Substitutions in an antibody Fv directed at a Pseudomonas racemase family protein

The target was an aspartate/glutamate racemase family protein from Pseudomonas.

Target sequence (residues cited without a chain prefix): GVTDAGASTAMFLGHAYSVVTTLDRTVPLIEDRLKLSGLYDRCASVRASGLAVLELEEDPLRAVEAIVRQAELAVSQDKAEVICLGCGGMAGLDEQIRQRTGVPVVDGVTAAVTIAESLVRLGLSTSKVRTYATPRPKTIIGWPGRFGR

Starting Fv (heavy chain, HC, and light chain, LC, each numbered sequentially): VH: DVQLQESGPSLVKPSQTLSLTCSVTGDSVDSSLWSWIRKFPGNRLEYMGYVNVRGITTYNPSLKSRISITRDTSKNQYYLDLNSVTTEDTATYYCANSDFAYWGQGTLVTVSA VL: DIVLTQSPATLSVTPGNSVSLSCRASQSVALFLHWYQQKSHESPRLLIKAASTRLSGIPSRFSGSGSGTDFTLSINSVETEDFGMYFCQQTLTSISTFGGGTKLEIK

Predicted structure:
């Protein structure tokens, strides 16, 4: 659930993350939302599958394969330590990414926003504890659907 | 295109360690997941394990105490060590890439006295 | 472990006819089911990945279908070069498993 996903994103504390999504045209929207939330500094990259909307409609399984490859590249090339999925999960997709990359996988925007809000409340409420600003991806509830390239 | 080539001994004595090398071209061993698979006489395939992008390994539980998979990025190779072999380890050994689109040619390893 | 049961064990067919090979998983593997051909003295050749996605260079007479636990590889108008072993594989779990194979032989 959301609470479990929130605990998963605690790993953003001190780690670079990448967002992987399906549609290329959502990449700037994701980047803008991360910048507005103050989370972009820890974002190693935002990657998309490279598939057009029509290609995704014709063969949704190609999207799975492309997303997993982009997650691998995010870890190997962009040095991401966490993968945040910018799209609705398919059964087994997160496990495929974990197997291939060895890094945690989260529903990035929803989980990271939840965690960031929790850390701000805790840090801002105690004057004796140093407050860390963590990456806070936006909630992806209502994120624009998959878009073509 | 990715190419994989297994190398190593074709005959190993019982109780010894079977050691194989997979040489990779067309991709870097640290940018993907790399697998070892074996095929027994009688056409049974067994997935042995992998090393992933971060160098983390996962092994088939049936082999866990005997298997080791390692890699050397400077040589662009990854390796299989299988300890304490018996005649039941006689098989053709394959290396394969992450989505199994590319396999080595396979190397038959016979375990016998 | 996820057990993959392939049937039939052997399938004899006259070239030109169509066949279907079955792979049944002991529990759902979603779409993470793949089909291979292996001829004598060759490495396995991936034909279909993710249940239905044919790899580049694989003839269009090969197609895959199914999801969850029941999967089918279809070969429309079998050719003599199609003779050999066919395996299914699931990759949902960290340790992948293979089916026992179906031998396709020319009648």
């Amino acid at each position: 659930g959301v609470t479990d996903a929130g605990a998963s994103t605690a790993m953003f504390l001190g780690h670079a993350y990448s967002v992987v999504t399906t549609l290329d045209r959502t990449v700037p929207l994701i980047e803008d939302r991360l910048k507005l939330s103050g989370l972009y500094d820890r974002c190693a990259s935002v990657r998309a599958s490279g598939l057009a909307v029509l290609e995704l409609e014709e063969d949704p399984l190609r999207a799975v394969e492309a997303i997993v490859r982009q997650a691998e590249l995010a870890v190997s090339q962009d040095k991401a330590e966490v993968i945040c999925l910018g799209c609705g999960g398919m059964a087994g997709l997160d496990e495929q990414i974990r197997q291939r990359t060895g890094v945690p996988v989260v529903d990035g925007v929803t989980a990271a926003v939840t965690i960031a809000e929790s850390l701000v409340r805790l840090g801002l409420s105690t004057s004796k504890v140093r407050t860390y600003a963590t990456p806070r991806p936006k909630t992806i509830i209502g994120w624009p659907g998959r878009f073509g390239r | 295109d990715v190419q994989l080539q297994e190398s190593g001994p074709s005959l190993v004595k019982p109780s010894q360690t079977l050691s194989l090398t997979c040489s990779v071209t067309g991709d870097s061993v640290d940018s993907s997941l790399w697998s070892w698979i074996r095929k027994f006489p009688g056409n049974r395939l067994e997935y042995m394990g992998y090393v992933n992008v971060r160098g983390i390994t996962t092994y088939n539980p049936s082999l866990k105490s005997r298997i080791s998979i390692t890699r050397d990025t400077s040589k662009n190779q990854y390796y299989l060590d299988l300890n304490s072999v018996t005649t039941e380890d006689t098989a053709t050994y394959y290396c394969a890439n992450s989505d199994f689109a590319y396999w080595g040619q396979g190397t038959l390893v016979t375990v016998s006295a | 472990d996820i057990v993959l049961t392939q049937s039939p064990a052997t399938l004899s067919v006259t070239p030109g006819n169509s066949v279907s090979l079955s792979c049944r998983a002991s529990q759902s593997v979603a779409l993470f089911l793949h089909w291979y051909q292996q001829k004598s003295h060759e490495s396995p050749r991936l034909l279909i990945k993710a249940a239905s996605t044919r790899l580049s260079g694989i003839p269009s007479r090969f197609s895959g279908s199914g999801s969850g636990t029941d999967f089918t590889l279809s070969i429309n108008s079998v050719e003599t070069e199609d003779f050999g072993m066919y395996f299914c594989q699931q990759t949902l779990t960290s340790i992948s498993t293979f089916g026992g194979g179906t031998k396709l032989e020319i009648k």

All structures and effects were computed, so each verdict reflects a model's scoring of the interface and not a measurement.

1. The first mutant carried HC S32G, and its predicted affinity was far lower than that of the starting design. HC S32, in CDR-H1, had only grazed R69 and E72 on a target helix, yet with glycine in its place the Fv could not be positioned with confidence. Such light contacts did not explain so large a loss, although the extra backbone freedom of glycine may have unsettled the loop. The starting design remained the current lead.

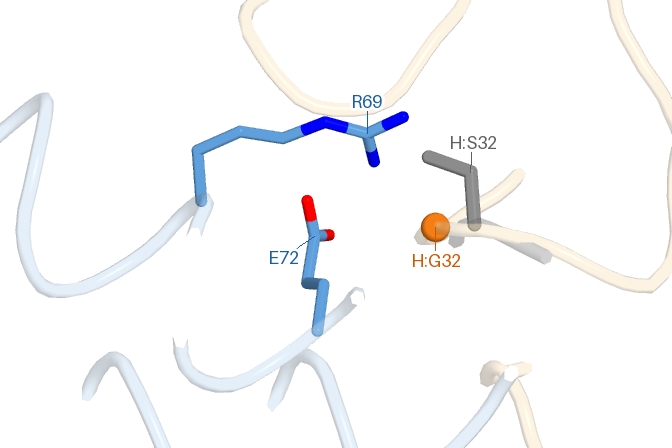
HC S32G laid onto the earlier design's pose near R69 and E72, with the old side chain in gray, the new one in orange and target residues in blue. Dashes in these pictures mark polar contacts in a single prediction; the description keeps to bonds found in a majority of the models.

2. HC S31N in CDR-H1 and LC T53S in CDR-L2 were introduced together, and the pair was predicted to be beneficial. HC S31 had made marginal contact with R69, E72 and S76, whereas the asparagine formed a hydrogen bond to S76 and a backbone hydrogen bond to R69. LC T53 had brushed D59 and L61, whereas the serine hydrogen-bonded to D59. HC L33 also gained a backbone hydrogen bond to E72. Both sites thus exchanged loose contact for directed polar bonds, and neither substitution could be credited alone. The double mutant became the current lead.

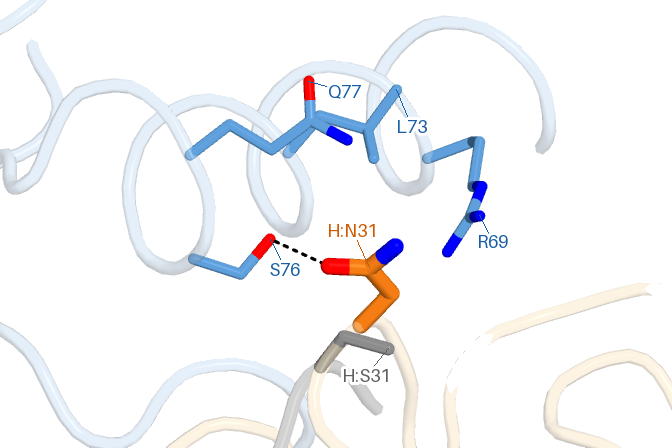
HC S31N with target residues R69, L73, S76 and Q77.

3. The substitution LC F32I, in CDR-L1, was computed to be highly unfavorable. The phenylalanine had rested against V64, G92 and Q96, and the isoleucine mutant yielded no reliable binding geometry. Because G92 has no side chain, it can let a flat ring lie close to the target backbone, a fit that a shorter, β-branched residue probably could not reproduce. The substitution was dropped.

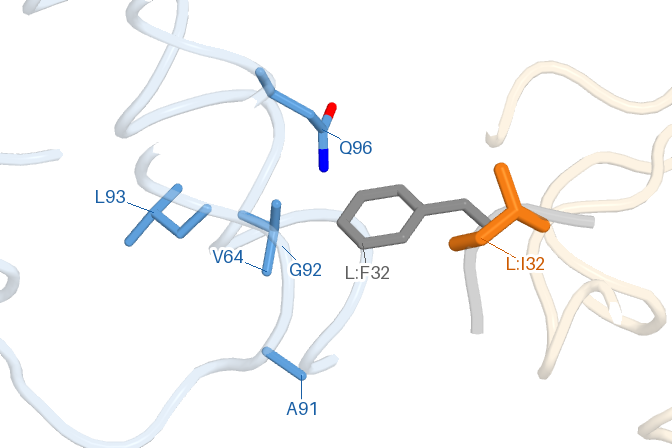
LC F32I with target residues V64, A91, G92, L93 and Q96.

4. At the same position, LC F32W gave a higher predicted affinity than the current lead. Tryptophan kept the contacts with V64, G92 and Q96, reached L93 as well, and formed a hydrogen bond to the backbone of A91. Elsewhere, HC S32 gained a hydrogen bond to E72. An indole offers a broader face than a phenyl ring, along with an NH donor. Taken with the isoleucine result, this suggested that the site rewarded aromatic shape more than hydrophobicity as such. LC W32 was carried forward.

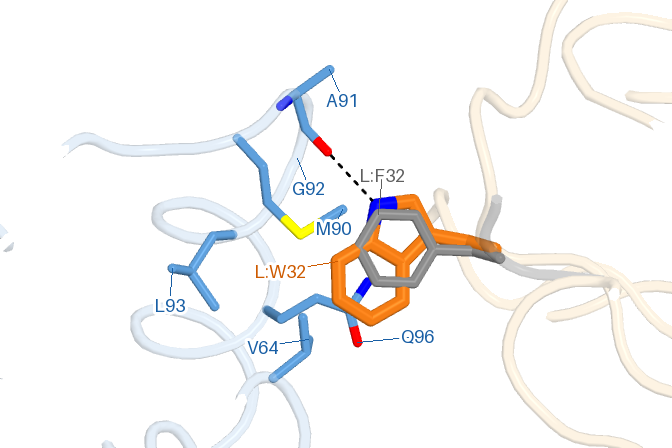
LC F32W with target residues V64, M90, A91, G92, L93 and Q96.

5. HC I56Q, in CDR-H2, was predicted to be neutral. Isoleucine and glutamine alike only skimmed the target loop residue G102. With so little of the side chain engaged, its polarity apparently mattered little, and the current lead was kept.

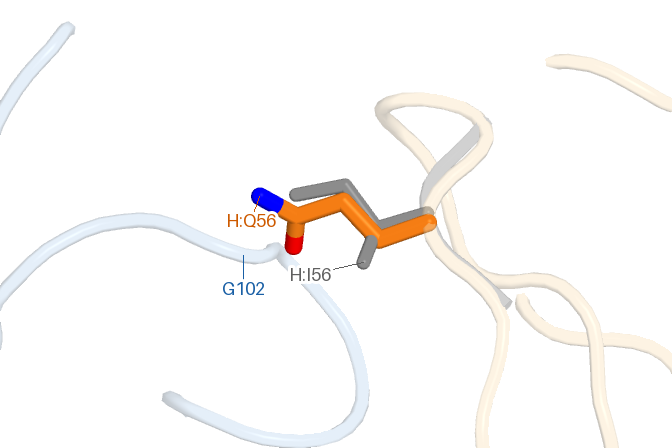
HC I56Q beside target residue G102.

6. For LC S53D, the predicted effect was negative. The serine had hydrogen-bonded to D59, but the aspartate held no consistent contact with the target. A hydroxyl can donate a hydrogen bond to a carboxylate, while a second carboxylate ordinarily cannot and is repelled by it. The lost donor and the added charge were both plausible causes. LC S53 stayed in place.

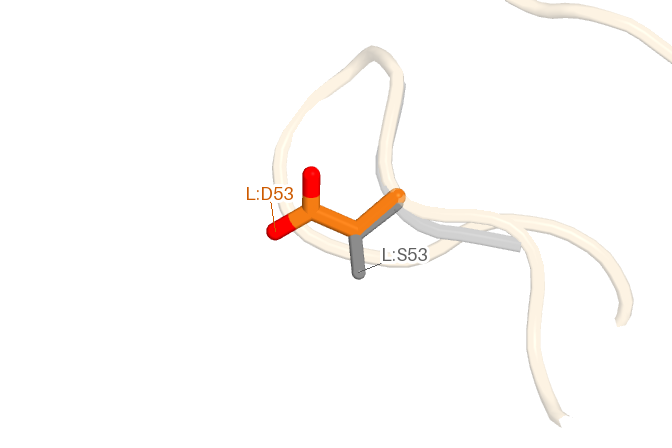
LC S53D, with the old binder laid onto the new pose and no target residue near enough to be drawn.

7. The mutant LC A50Y, in CDR-L2, was superior by the score. Alanine had scarcely reached L61, whereas tyrosine packed against L61, V64 and M90 and hydrogen-bonded to E65. The ring appeared to cover a nonpolar patch that a methyl group had left vacant, with its hydroxyl suited to the acidic border. New packing also arose between LC W32 and M90, LC S53 and L61, and HC V53 and T101, while LC L92 lost its backbone hydrogen bond to Q99. This mutant became the current lead.

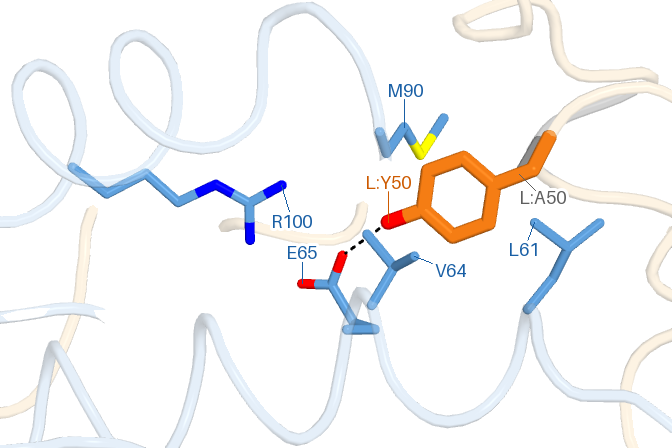
LC A50Y with target residues L61, V64, E65, M90 and R100.

8. HC N31S restored the starting residue and left the predicted affinity about the same. Serine preserved the backbone hydrogen bond to R69 but gave up the asparagine's packing against L73 and its hydrogen bond to S76. The backbone hydrogen bond between HC L33 and E72 also disappeared. These contacts seemed dispensable in this background, which hinted that LC T53S had mattered more in mutant 2, although the intervening substitutions left that uncertain. The current lead retained HC N31.

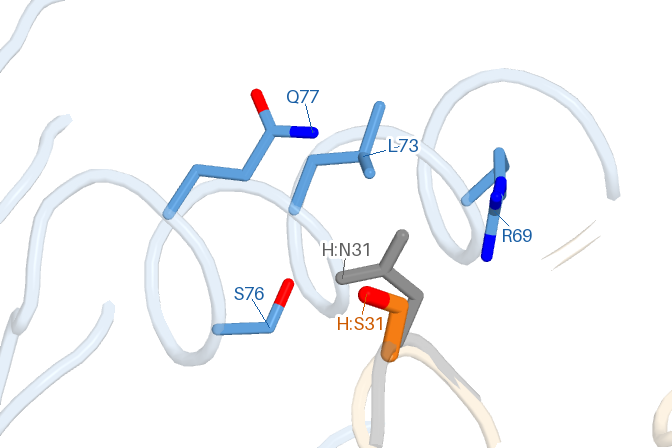
HC N31S with target residues R69, L73, S76 and Q77.

9. The combination of HC V53G in CDR-H2 and LC S94I in CDR-L3 was predicted to be strongly deleterious. HC V53 had nestled among E72, V75, S76 and T101, with its main chain hydrogen-bonded to that of R100, and LC S94 had lain against Q99. The mutant had no dependable pose from which new contacts could be read. Removing a well-packed valine was a plausible cause, but the bulkier isoleucine might also have crowded Q99, and the two effects could not be separated. Neither substitution was kept.

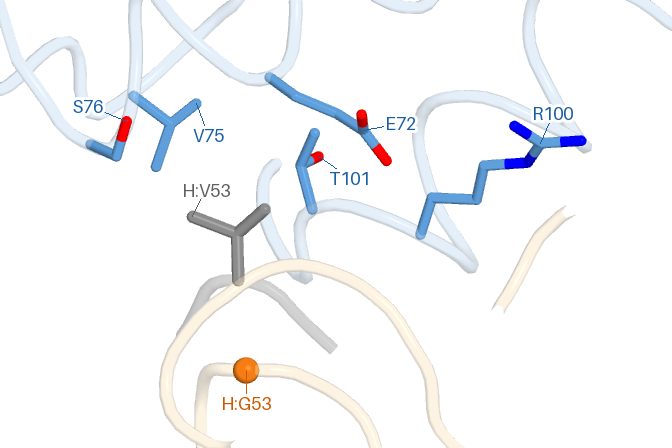
HC V53G with target residues E72, V75, S76, R100 and T101.

10. HC N52G, in CDR-H2, was far inferior by the score. The asparagine had hydrogen-bonded to the backbone of Q99 and packed against R100, near the end of a target helix, whereas glycine made no lasting contact. Other interactions went with it: the backbone hydrogen bond from HC N31 to R69, the hydrogen bond from HC S32 to E72, and the packing of HC V53 against T101. A new backbone hydrogen bond between LC L92 and Q96 did not compensate. The spread of the losses suggested that the asparagine helped to seat both CDR-H1 and CDR-H2, and the current lead stood.

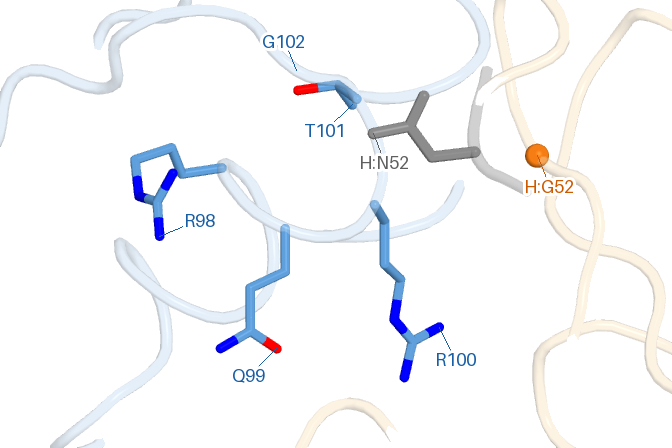
HC N52G with target residues R98, Q99, R100, T101 and G102.

11. HC Y50E in CDR-H2 was paired with LC Y50R in CDR-L2, and the predicted effect was strongly negative. HC Y50 had been in slight contact with Q99, while LC Y50 had engaged L61, V64, M90 and E65. The mutant was modelled in a different pose, in which HC E50 formed a salt bridge with R69 but lay near the like charge of E72, and LC R50 formed a salt bridge with D24, outside the original site. These ion pairs therefore replaced the earlier arrangement instead of adding to it. Loss of the LC ring probably contributed, though neither substitution was tested alone. Both were discarded.

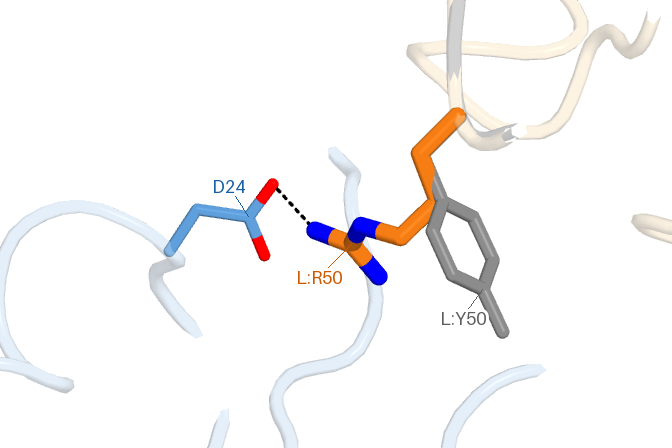
LC Y50R with target residue D24, the old binder laid onto the new pose.

12. HC R54M, in CDR-H2, was computed to be favorable. Like arginine, methionine packed against V75 and G102, and its main chain additionally hydrogen-bonded to that of T101. HC S98 gained a hydrogen bond to R100, while HC L33 lost its backbone hydrogen bond to E72. The arginine had formed no salt bridge with the target, so a flexible, uncharged side chain may have supplied the same packing at a lower desolvation cost and let the loop settle. This mutant became the current lead.

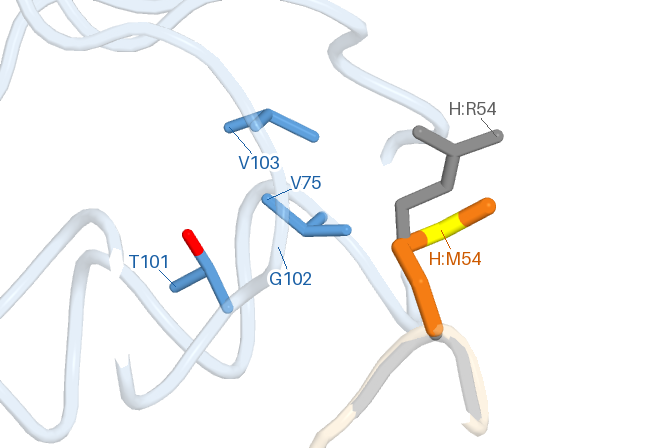
HC R54M with target residues V75, T101, G102 and V103.

13. HC I56Q was tried again, now alongside HC M54, and was about equal to the current lead by the score. This time the glutamine packed against G102, which the isoleucine had only grazed. The closer contact brought no evident advantage, in keeping with a peripheral position, and HC I56 was retained.

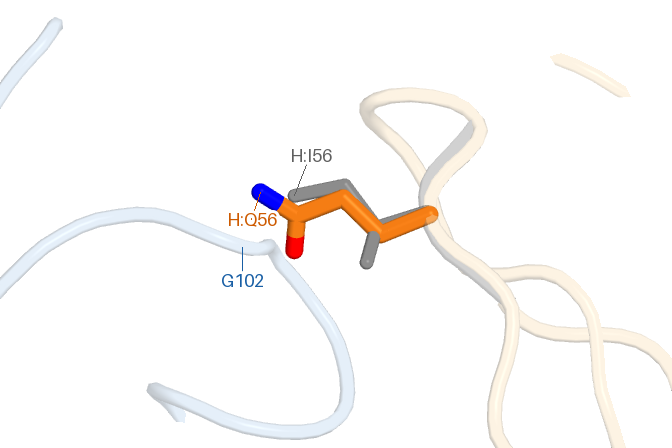
HC I56Q with target residue G102.

14. The CDR-H3 substitution HC D99S was predicted to be neutral. The aspartate had packed against E65 despite their shared negative charge, and serine kept the packing without that charge. The apparent repulsion may have been weak to begin with, perhaps offset by the salt bridge between LC K49 and E65. The current lead was unchanged.

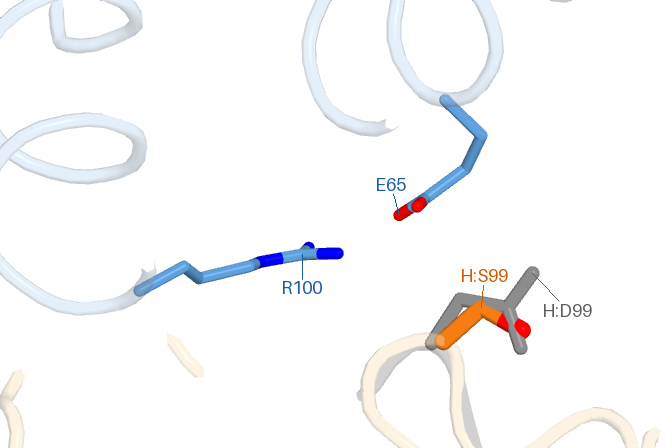
HC D99S with target residues E65 and R100.

The best design overall was mutant 12, which carried HC S31N and HC R54M together with LC F32W, LC A50Y and LC T53S. Its predicted affinity was far higher than that of the starting Fv, and its interface was modelled with confidence.

Final sequence: VH: DVQLQESGPSLVKPSQTLSLTCSVTGDSVDNSLWSWIRKFPGNRLEYMGYVNVMGITTYNPSLKSRISITRDTSKNQYYLDLNSVTTEDTATYYCANSDFAYWGQGTLVTVSA VL: DIVLTQSPATLSVTPGNSVSLSCRASQSVALWLHWYQQKSHESPRLLIKYASSRLSGIPSRFSGSGSGTDFTLSINSVETEDFGMYFCQQTLTSISTFGGGTKLEIK

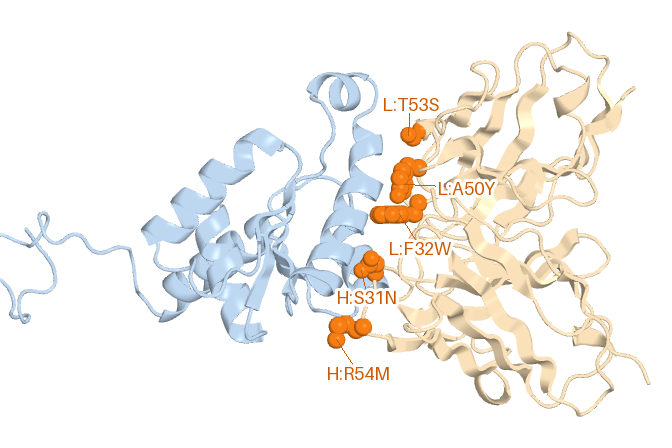
The whole final complex, with the target in pale blue, the binder in pale orange and the side chains that differ from the start as orange spheres.

On the LC side, the predictions favored large aromatic residues with a hydrogen-bond donor over the surface formed by L61, V64, M90, G92 and L93. Tryptophan at LC 32 bonded to the backbone of A91, and tyrosine at LC 50 bonded to E65. The acidic rim of this patch was met by a small hydroxyl at LC 53, facing D59, and by LC K49, which was never varied. On the HC side, the predictions favored a CDR-H2 that engaged the target backbone from Q99 to T101, with asparagine at HC 52, methionine at HC 54 and probably valine at HC 53. Serine was preferred to glycine at HC 32, beside E72, while HC 31, HC 56 and HC 99 tolerated the alternatives tried.

The predictions argued against glycine at HC 32 or HC 52, isoleucine in place of the ring at LC 32, and a carboxylate facing D59. They also disfavored, as pairs, HC V53G with LC S94I, and charged replacements for the tyrosines at HC 50 and LC 50.